The starting design is a 64-residue helical minibinder that lays its second helix across the target, the C-terminal domain of a Spo0A-type sporulation initiation protein from Ruminococcus sp. Every structure here is predicted, and each outcome comes from comparing computed assessments of the interface, with nothing measured.

Target sequence: MNTTTLITTDETLIQHISETLIELGISQKYKGFNYVKDVIYLWMNTPIESDTYKSILKIVGQKYSIGPMSVNGAIKNALDAAWFCRTVNKNHELFEYLKSNQTFPPLPSEFVVVMTALIRNGNKIE

Starting design: SEIERTLRQAQREARGHPTAEMFADQASGLYRLYVESGDDSPAAQRRILAKLRRLLAMVRRATQ

The predicted pose of the binder on its target:
Amino acid sequence: MNTTTLITTDETLIQHISETLIELGISQKYKGFNYVKDVIYLWMNTPIESDTYKSILKIVGQKYSIGPMSVNGAIKNALDAAWFCRTVNKNHELFEYLKSNQTFPPLPSEFVVVMTALIRNGNKIE
Amino acid sequence: SEIERTLRQAQREARGHPTAEMFADQASGLYRLYVESGDDSPAAQRRILAKLRRLLAMVRRATQ
Repeated sequence: MNTTTLITTDETLIQHISETLIELGISQKYKGFNYVKDVIYLWMNTPIESDTYKSILKIVGQKYSIGPMSVNGAIKNALDAAWFCRTVNKNHELFEYLKSNQTFPPLPSEFVVVMTALIRNGNKIE
Repeated sequence: SEIERTLRQAQREARGHPTAEMFADQASGLYRLYVESGDDSPAAQRRILAKLRRLLAMVRRATQ
């Protein structure tokens, strides 16, 4: 019986997104950590034809009582810190993967796409 | 267009291969962002096509 595959609660998915962000080296000390977590969650649950990245930024901004450009900027700050710190710490295979598909450092919107694909397909970070 | 053909090729070749499907999903998401941007300048077209071609190559490696 495989009843565990029936349910991915919002909390389970959000926790998995958080864990993946931590494994990539995104620091929880940045406000952008929680923002990008919420953006990834919404991007994963958005039909490809219905909502845009900018609309998702607006939704997250409303949750935190800030503008969508402030959400995006905070995400960029968190990514920039993680990206450059990666060059001084152990290299993770995910950053290799991100480099092959992104400008340097990655744009928040492009990072969200990559992360969503990683998480949606259940890929291991090994 | 060449962009759309590359995307569809990646999706078709990735079918049934979980790791390859991850790369095709990235290609689809990047294409969605490209369309959303409204920027179809030659530079933007070159950038998205290069990204999709790299992802198609990764699909192919993951299916080998």

At one end of that helix, Met22, Phe23, Asp25 and Gln26 meet the target around Tyr97, Ala117 and Asn121. Leu30 and Leu33 cover the target's Val113, while Arg32 and Glu36 reach the stretch from its Trp43 to Tyr53. From the third helix, Lys51 forms a salt bridge with the target's Glu110. Each trial alters the parent sequence, meaning the best design so far.

What happens with isoleucine in place of Phe23 and histidine in place of Glu36? The variant scores far below the parent sequence and cannot be placed reliably. Phe23 rests on the target's Tyr97 and Glu36 hydrogen-bonds to its Tyr53 backbone, so either replacement could be responsible.

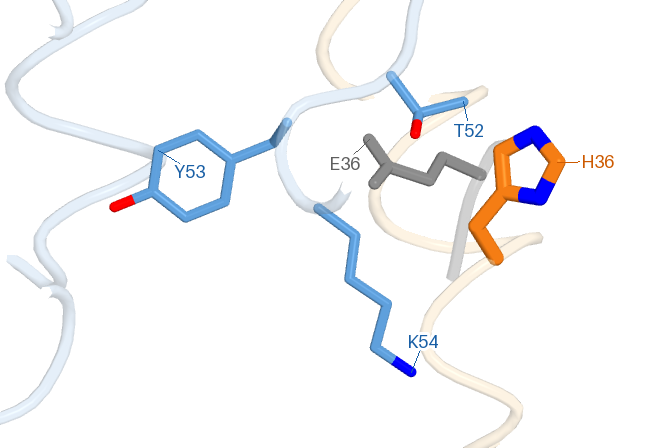
Histidine in place of Glu36 near the target's Thr52, Tyr53 and Lys54, with the old side chain gray, the new one orange and target residues blue. In every panel, a dashed line is a polar contact in that particular model; the text follows the consensus of the predictions, so the two can differ.

How about aspartate in place of Glu21, proline in place of Asp25 and valine in place of Leu30? This trial also scores far below, with no dependable pose. Proline cannot make Asp25's hydrogen bond to the target's Asn121 and tends to break helices, while valine has less reach toward its Val113.

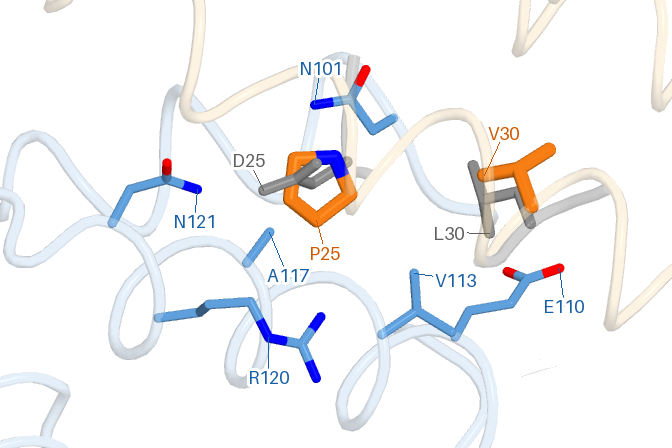
Pro25 and Val30, overlaid on the parent's pose, near the target's Glu110, Val113 and Asn121.

What of methionine in place of Phe23 with leucine in place of Arg32? The pair scores below the parent sequence, and its position is uncertain. It gives up both the ring against the target's Tyr97 and arginine's hydrogen bond to the target's Ile48 backbone.

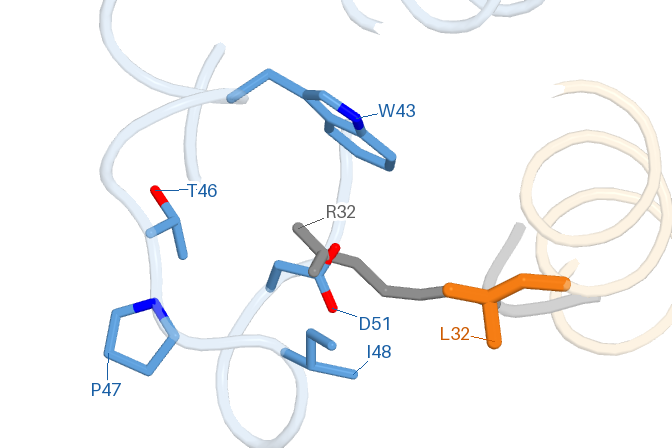
Leucine in place of Arg32, by the target's Trp43 and Ile48.

And alanines in place of Glu21 and Leu30, with tyrosine in place of Asp25? The result scores far below, again without a settled pose. Alanine probably cannot cover the target's Glu110 and Val113 as leucine does, and tyrosine is a bulky substitute beside its Asn121.

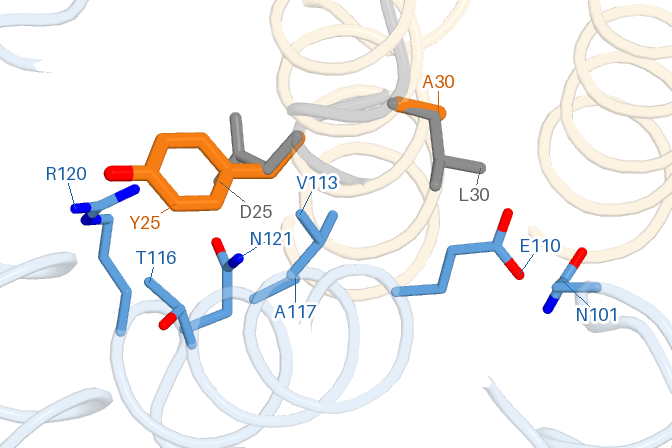
Tyr25 and Ala30, overlaid on the parent's pose, near the target's Val113, Ala117 and Asn121.

What follows from leucine in place of Ser28 and aspartate in place of Arg32? This variant scores far below the parent sequence, and its docking is unresolved. Ser28 has no lasting target contact, which casts suspicion on the short, acidic aspartate, a poor match for the target's Trp43 and Ile48.

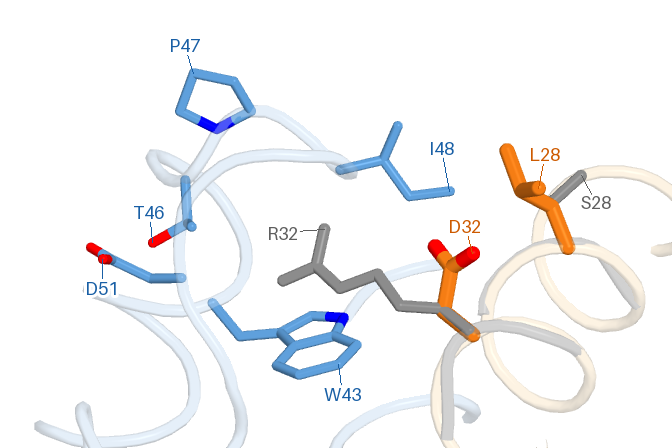
Leu28 and Asp32, overlaid on the parent's pose, with the target's Trp43, Ile48 and Asp51.

How does arginine in place of Glu21 fare with isoleucine in place of Arg32? It scores above the parent sequence, and both replacements carry forward. Position 21 still only grazes the target's Asn121. Ile32 keeps a nonpolar contact with the target's Ile48 but loses Trp43 and the hydrogen bond, so the contacts do not explain the gain.

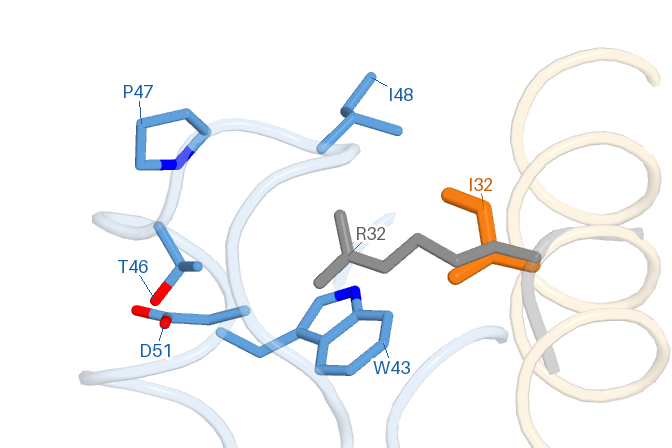
Isoleucine in place of Arg32, by the target's Trp43 and Ile48.

What does alanine in place of Gly29 do? It scores far below the parent sequence. Glycine just brushes the target's Val113, whereas alanine presses against it. Alanine normally suits a helix, so the likely trouble is space: even a methyl group may hold the helix off the target.

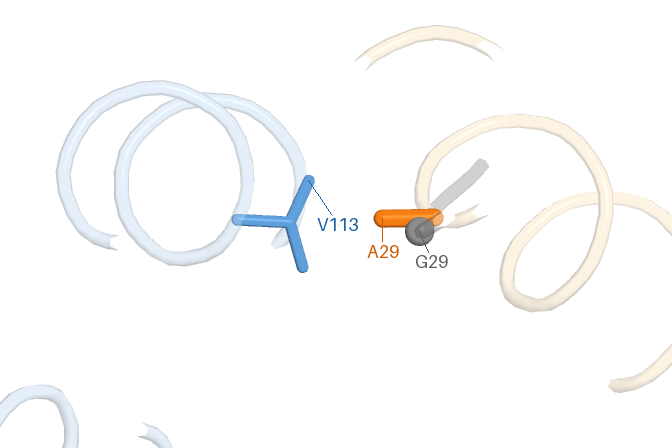
Alanine in place of Gly29, facing the target's Val113.

What about tyrosine in place of Arg21, aspartate in place of Gln26 and isoleucine in place of Leu55? Together they score far below and leave no trustworthy pose. In the parent, Gln26 touches the target's Val114 and Leu55 its Tyr97. A charge on that nonpolar surface is a plausible cause, though it is not tested alone.

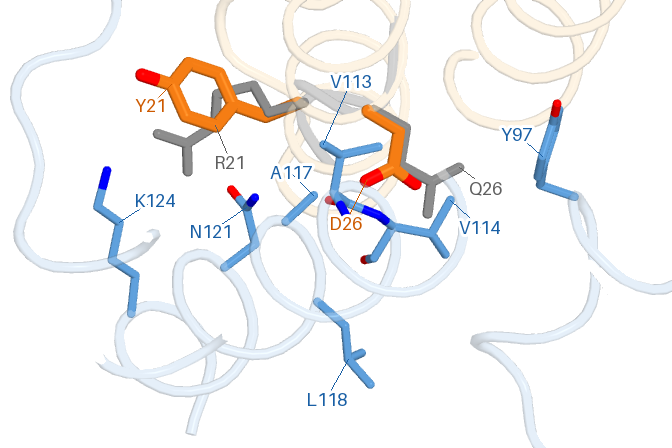
Tyr21 and Asp26, overlaid on the parent's pose, near the target's Tyr97, Val114 and Asn121.

How do isoleucine in place of Gln26 and leucine in place of Glu36 fare? They score about level with the parent sequence, which stays. Ile26 extends the contact from the target's Val114 to Tyr97 and Ala117. Leu36, however, lets go of the target, where glutamate hydrogen-bonds to the backbone of Tyr53 and Lys54.

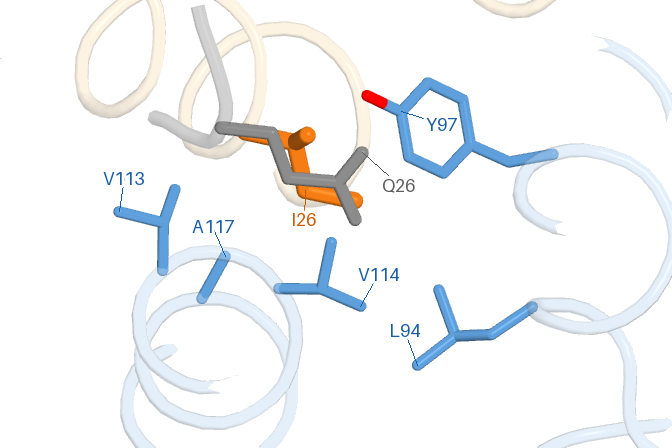
Isoleucine in place of Gln26, among the target's Tyr97, Val114 and Ala117.

And isoleucine in place of Gln26 alone? This scores far above the parent sequence and is kept. Ile26 lies against the target's Val114 and Ala117, where a branched hydrocarbon presumably fits better than a polar amide. The comparison also implies that Leu36 cancels this large gain in the previous trial.

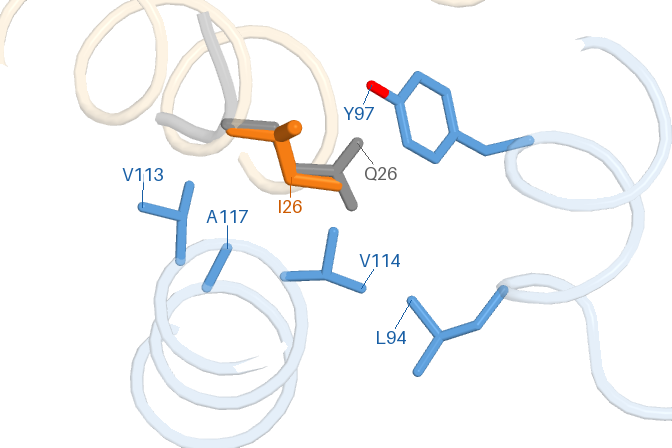
Isoleucine in place of Gln26, with the target's Val114 and Ala117.

What comes of arginine in place of Pro18? It scores on a par with the parent sequence and is not kept. Arginine makes fuller contact with the target's Asn121 than proline does, to no evident benefit.

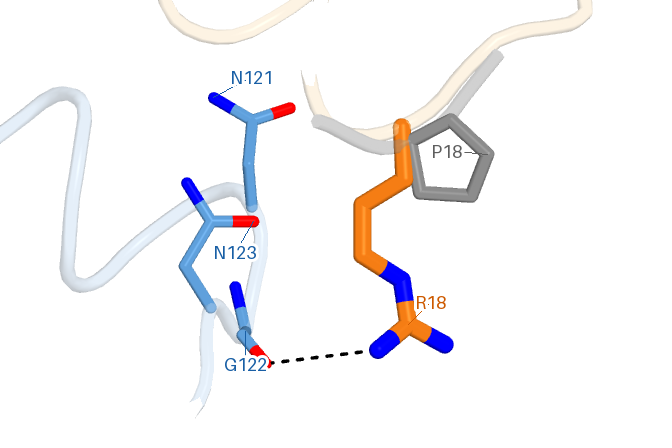
Arginine in place of Pro18, near the target's Asn121, Gly122 and Asn123.

What about glutamate in place of Arg21 and glutamine in place of Glu36? The pair scores roughly even, leaving the parent sequence unchanged. Position 21 remains marginal. Gln36 removes a negative charge near the target's Asp51 and keeps the bond to its Tyr53 backbone, but loses the one to Lys54, so the effects may offset.

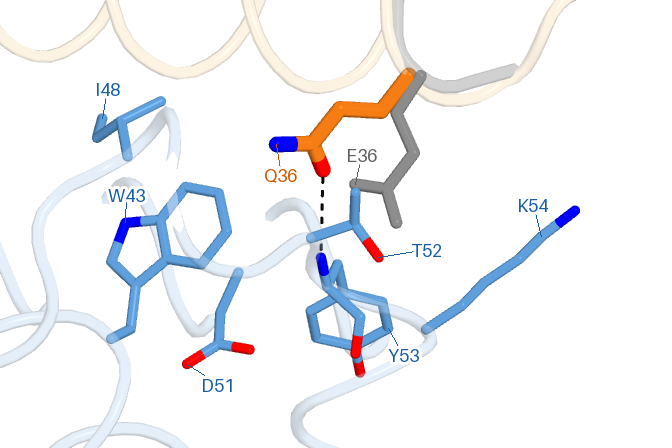
Glutamine in place of Glu36, by the target's Asp51, Thr52 and Tyr53.

What happens with methionine in place of Leu33 and aspartate in place of Glu36? This trial scores far below the parent sequence. Met33 touches the same target residues as leucine: Trp43, Tyr53, Ser109 and Val113. The shorter Asp36 trades the target's Tyr53 and Lys54 backbone for that of the like-charged Asp51, making it the likelier cause.

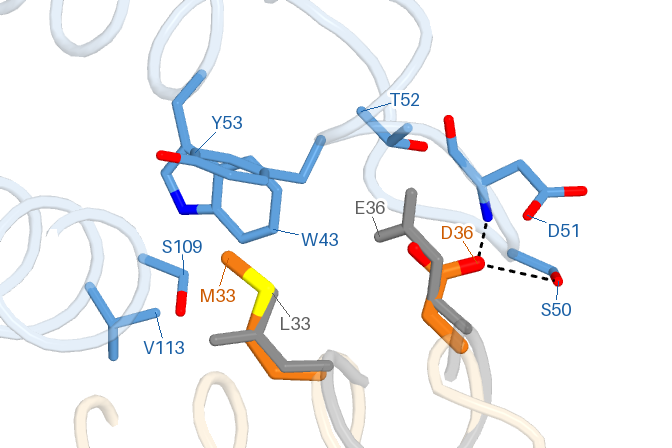
Met33 and Asp36, with the target's Trp43, Asp51, Tyr53 and Val113.

What of arginines in place of Pro18 and Ile32, with phenylalanine in place of Met58? The variant scores above the parent sequence, and all three carry forward. Arg32 regains the target's Trp43 and hydrogen-bonds to its Asp51 backbone. Phe58 adds the target's Glu96 to methionine's contact with Tyr97, which Phe23 and Ile26 now touch too. Arg18 makes little difference alone, so the gain probably involves the other two.

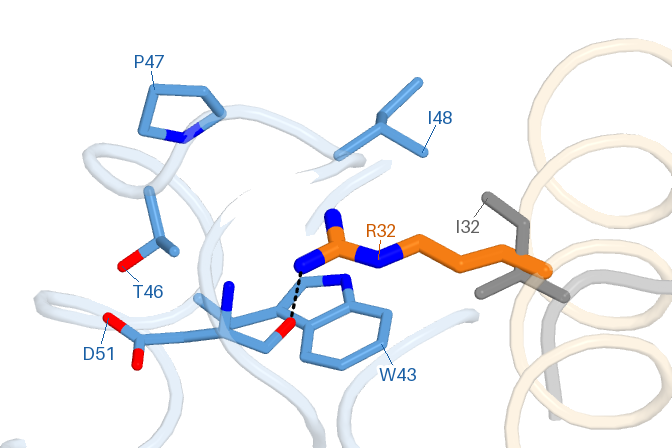
Arginine in place of Ile32, by the target's Trp43, Ile48 and Asp51.

How does asparagine in place of Arg18 do? It scores much like the parent sequence, which is retained. Contact with the target's Asn121 fades to a light touch, again suggesting a tolerant position.

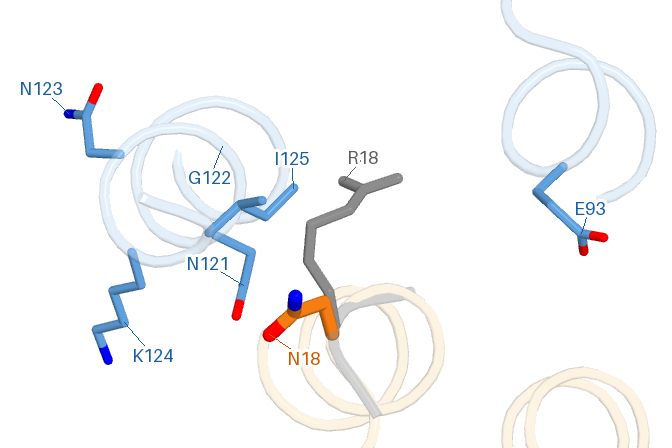
Asparagine in place of Arg18, near the target's Asn121 and Asn123.

And arginine in place of Met22 with leucine in place of Ile26? The combination scores far below. Arg22 gains hydrogen bonds to the target's His92 and Asn121 backbone but leaves Ala117 and Leu118, which methionine covers. Leu26 keeps the target's Tyr97 and Val114 and adds Val113. The lost nonpolar cover may be the cost, though neither replacement is isolated.

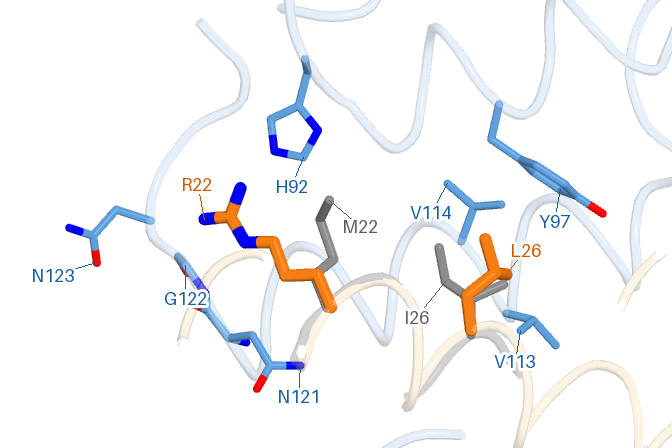
Arg22 and Leu26, with the target's His92, Tyr97, Val114 and Asn121.

What about tyrosine in place of Arg21 and phenylalanine in place of Leu33? This scores far below the parent sequence. Tyr21 stays peripheral, but Phe33 loses the target's Trp43 and Val113, and Glu36 loses its bond to the target's Tyr53 backbone. The ring may be too large for leucine's site.

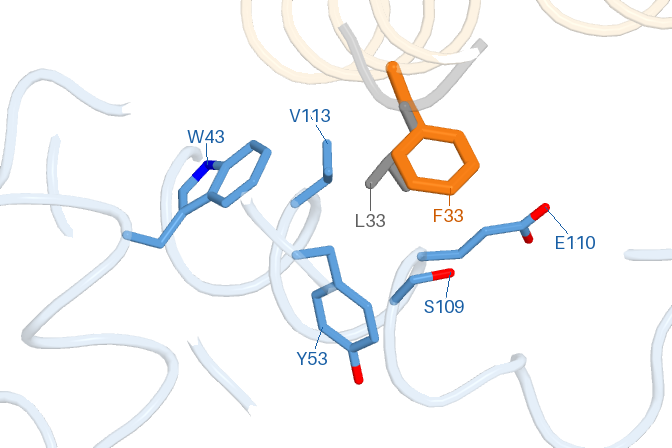
Phenylalanine in place of Leu33, among the target's Trp43, Tyr53 and Val113.

What does histidine in place of Met22 do? Alone, it scores far below the parent sequence. It hydrogen-bonds to the target's Glu93 and keeps Ala117, Leu118 and Asn121, but loses Leu94. As with arginine, a polar bond seems poor compensation for methionine's flexible, nonpolar fit.

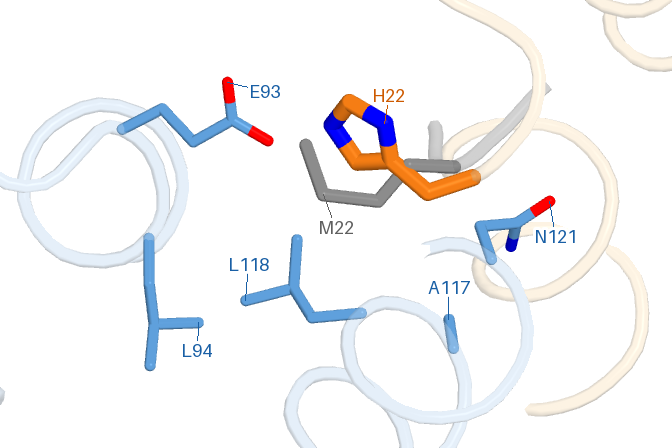
Histidine in place of Met22, by the target's Glu93, Leu94 and Leu118.

How do lysine in place of Arg18, leucine in place of Phe23 and glutamine in place of Glu36 fare? They score below the parent sequence. Lys18 only skims the target's Asn121, and Gln36 keeps the bond to its Tyr53 backbone. Leu23 loses the target's Tyr97 and Met22 slips off its Leu94, which points tentatively to the missing ring.

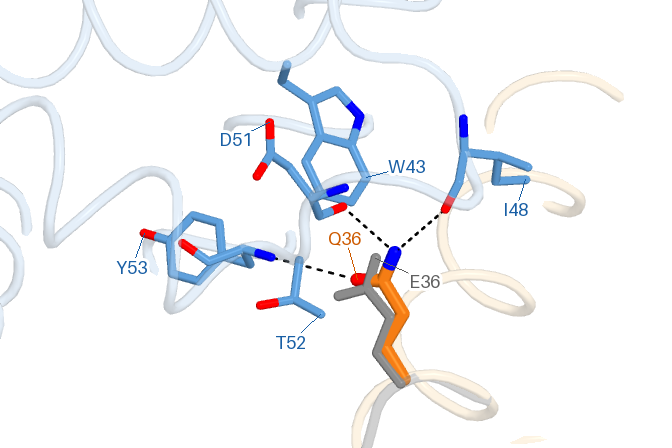
Glutamine in place of Glu36, near the target's Asp51, Thr52 and Tyr53.

The best design overall carries Arg18, Arg21, Ile26 and Phe58, with Arg32 restored. It scores far above the start, with a confidently predicted interface.

Final design: SEIERTLRQAQREARGHRTARMFADIASGLYRLYVESGDDSPAAQRRILAKLRRLLAFVRRATQ

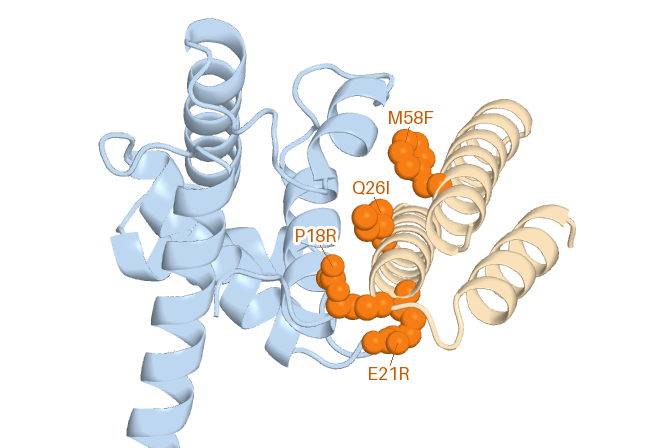
The final complex, with the target pale blue, the binder pale orange and side chains that differ from the start as orange spheres.

The predictions favor nonpolar cover of the target's Leu94, Tyr97, Val114 and Leu118: methionine at binder position 22, isoleucine at 26 and, less certainly, phenylalanines at 23 and 58. Over the target's Val113, they favor glycine at 29 and leucines at 30 and 33, although the leucines are only changed in combination. Around this core, the best design keeps Asp25 bonded to the target's Asn121, Lys51 paired with its Glu110 and Arg32 along its Trp43 and Ile48, where isoleucine also serves. Position 36 appears to need glutamate or glutamine to reach the target's Tyr53 backbone, while 18 and 21 have more latitude. The predictions argue against polar residues at 22, added bulk at 29 and leucine at 36, and more tentatively against aspartate at 26, 32 or 36 and a ring at 33.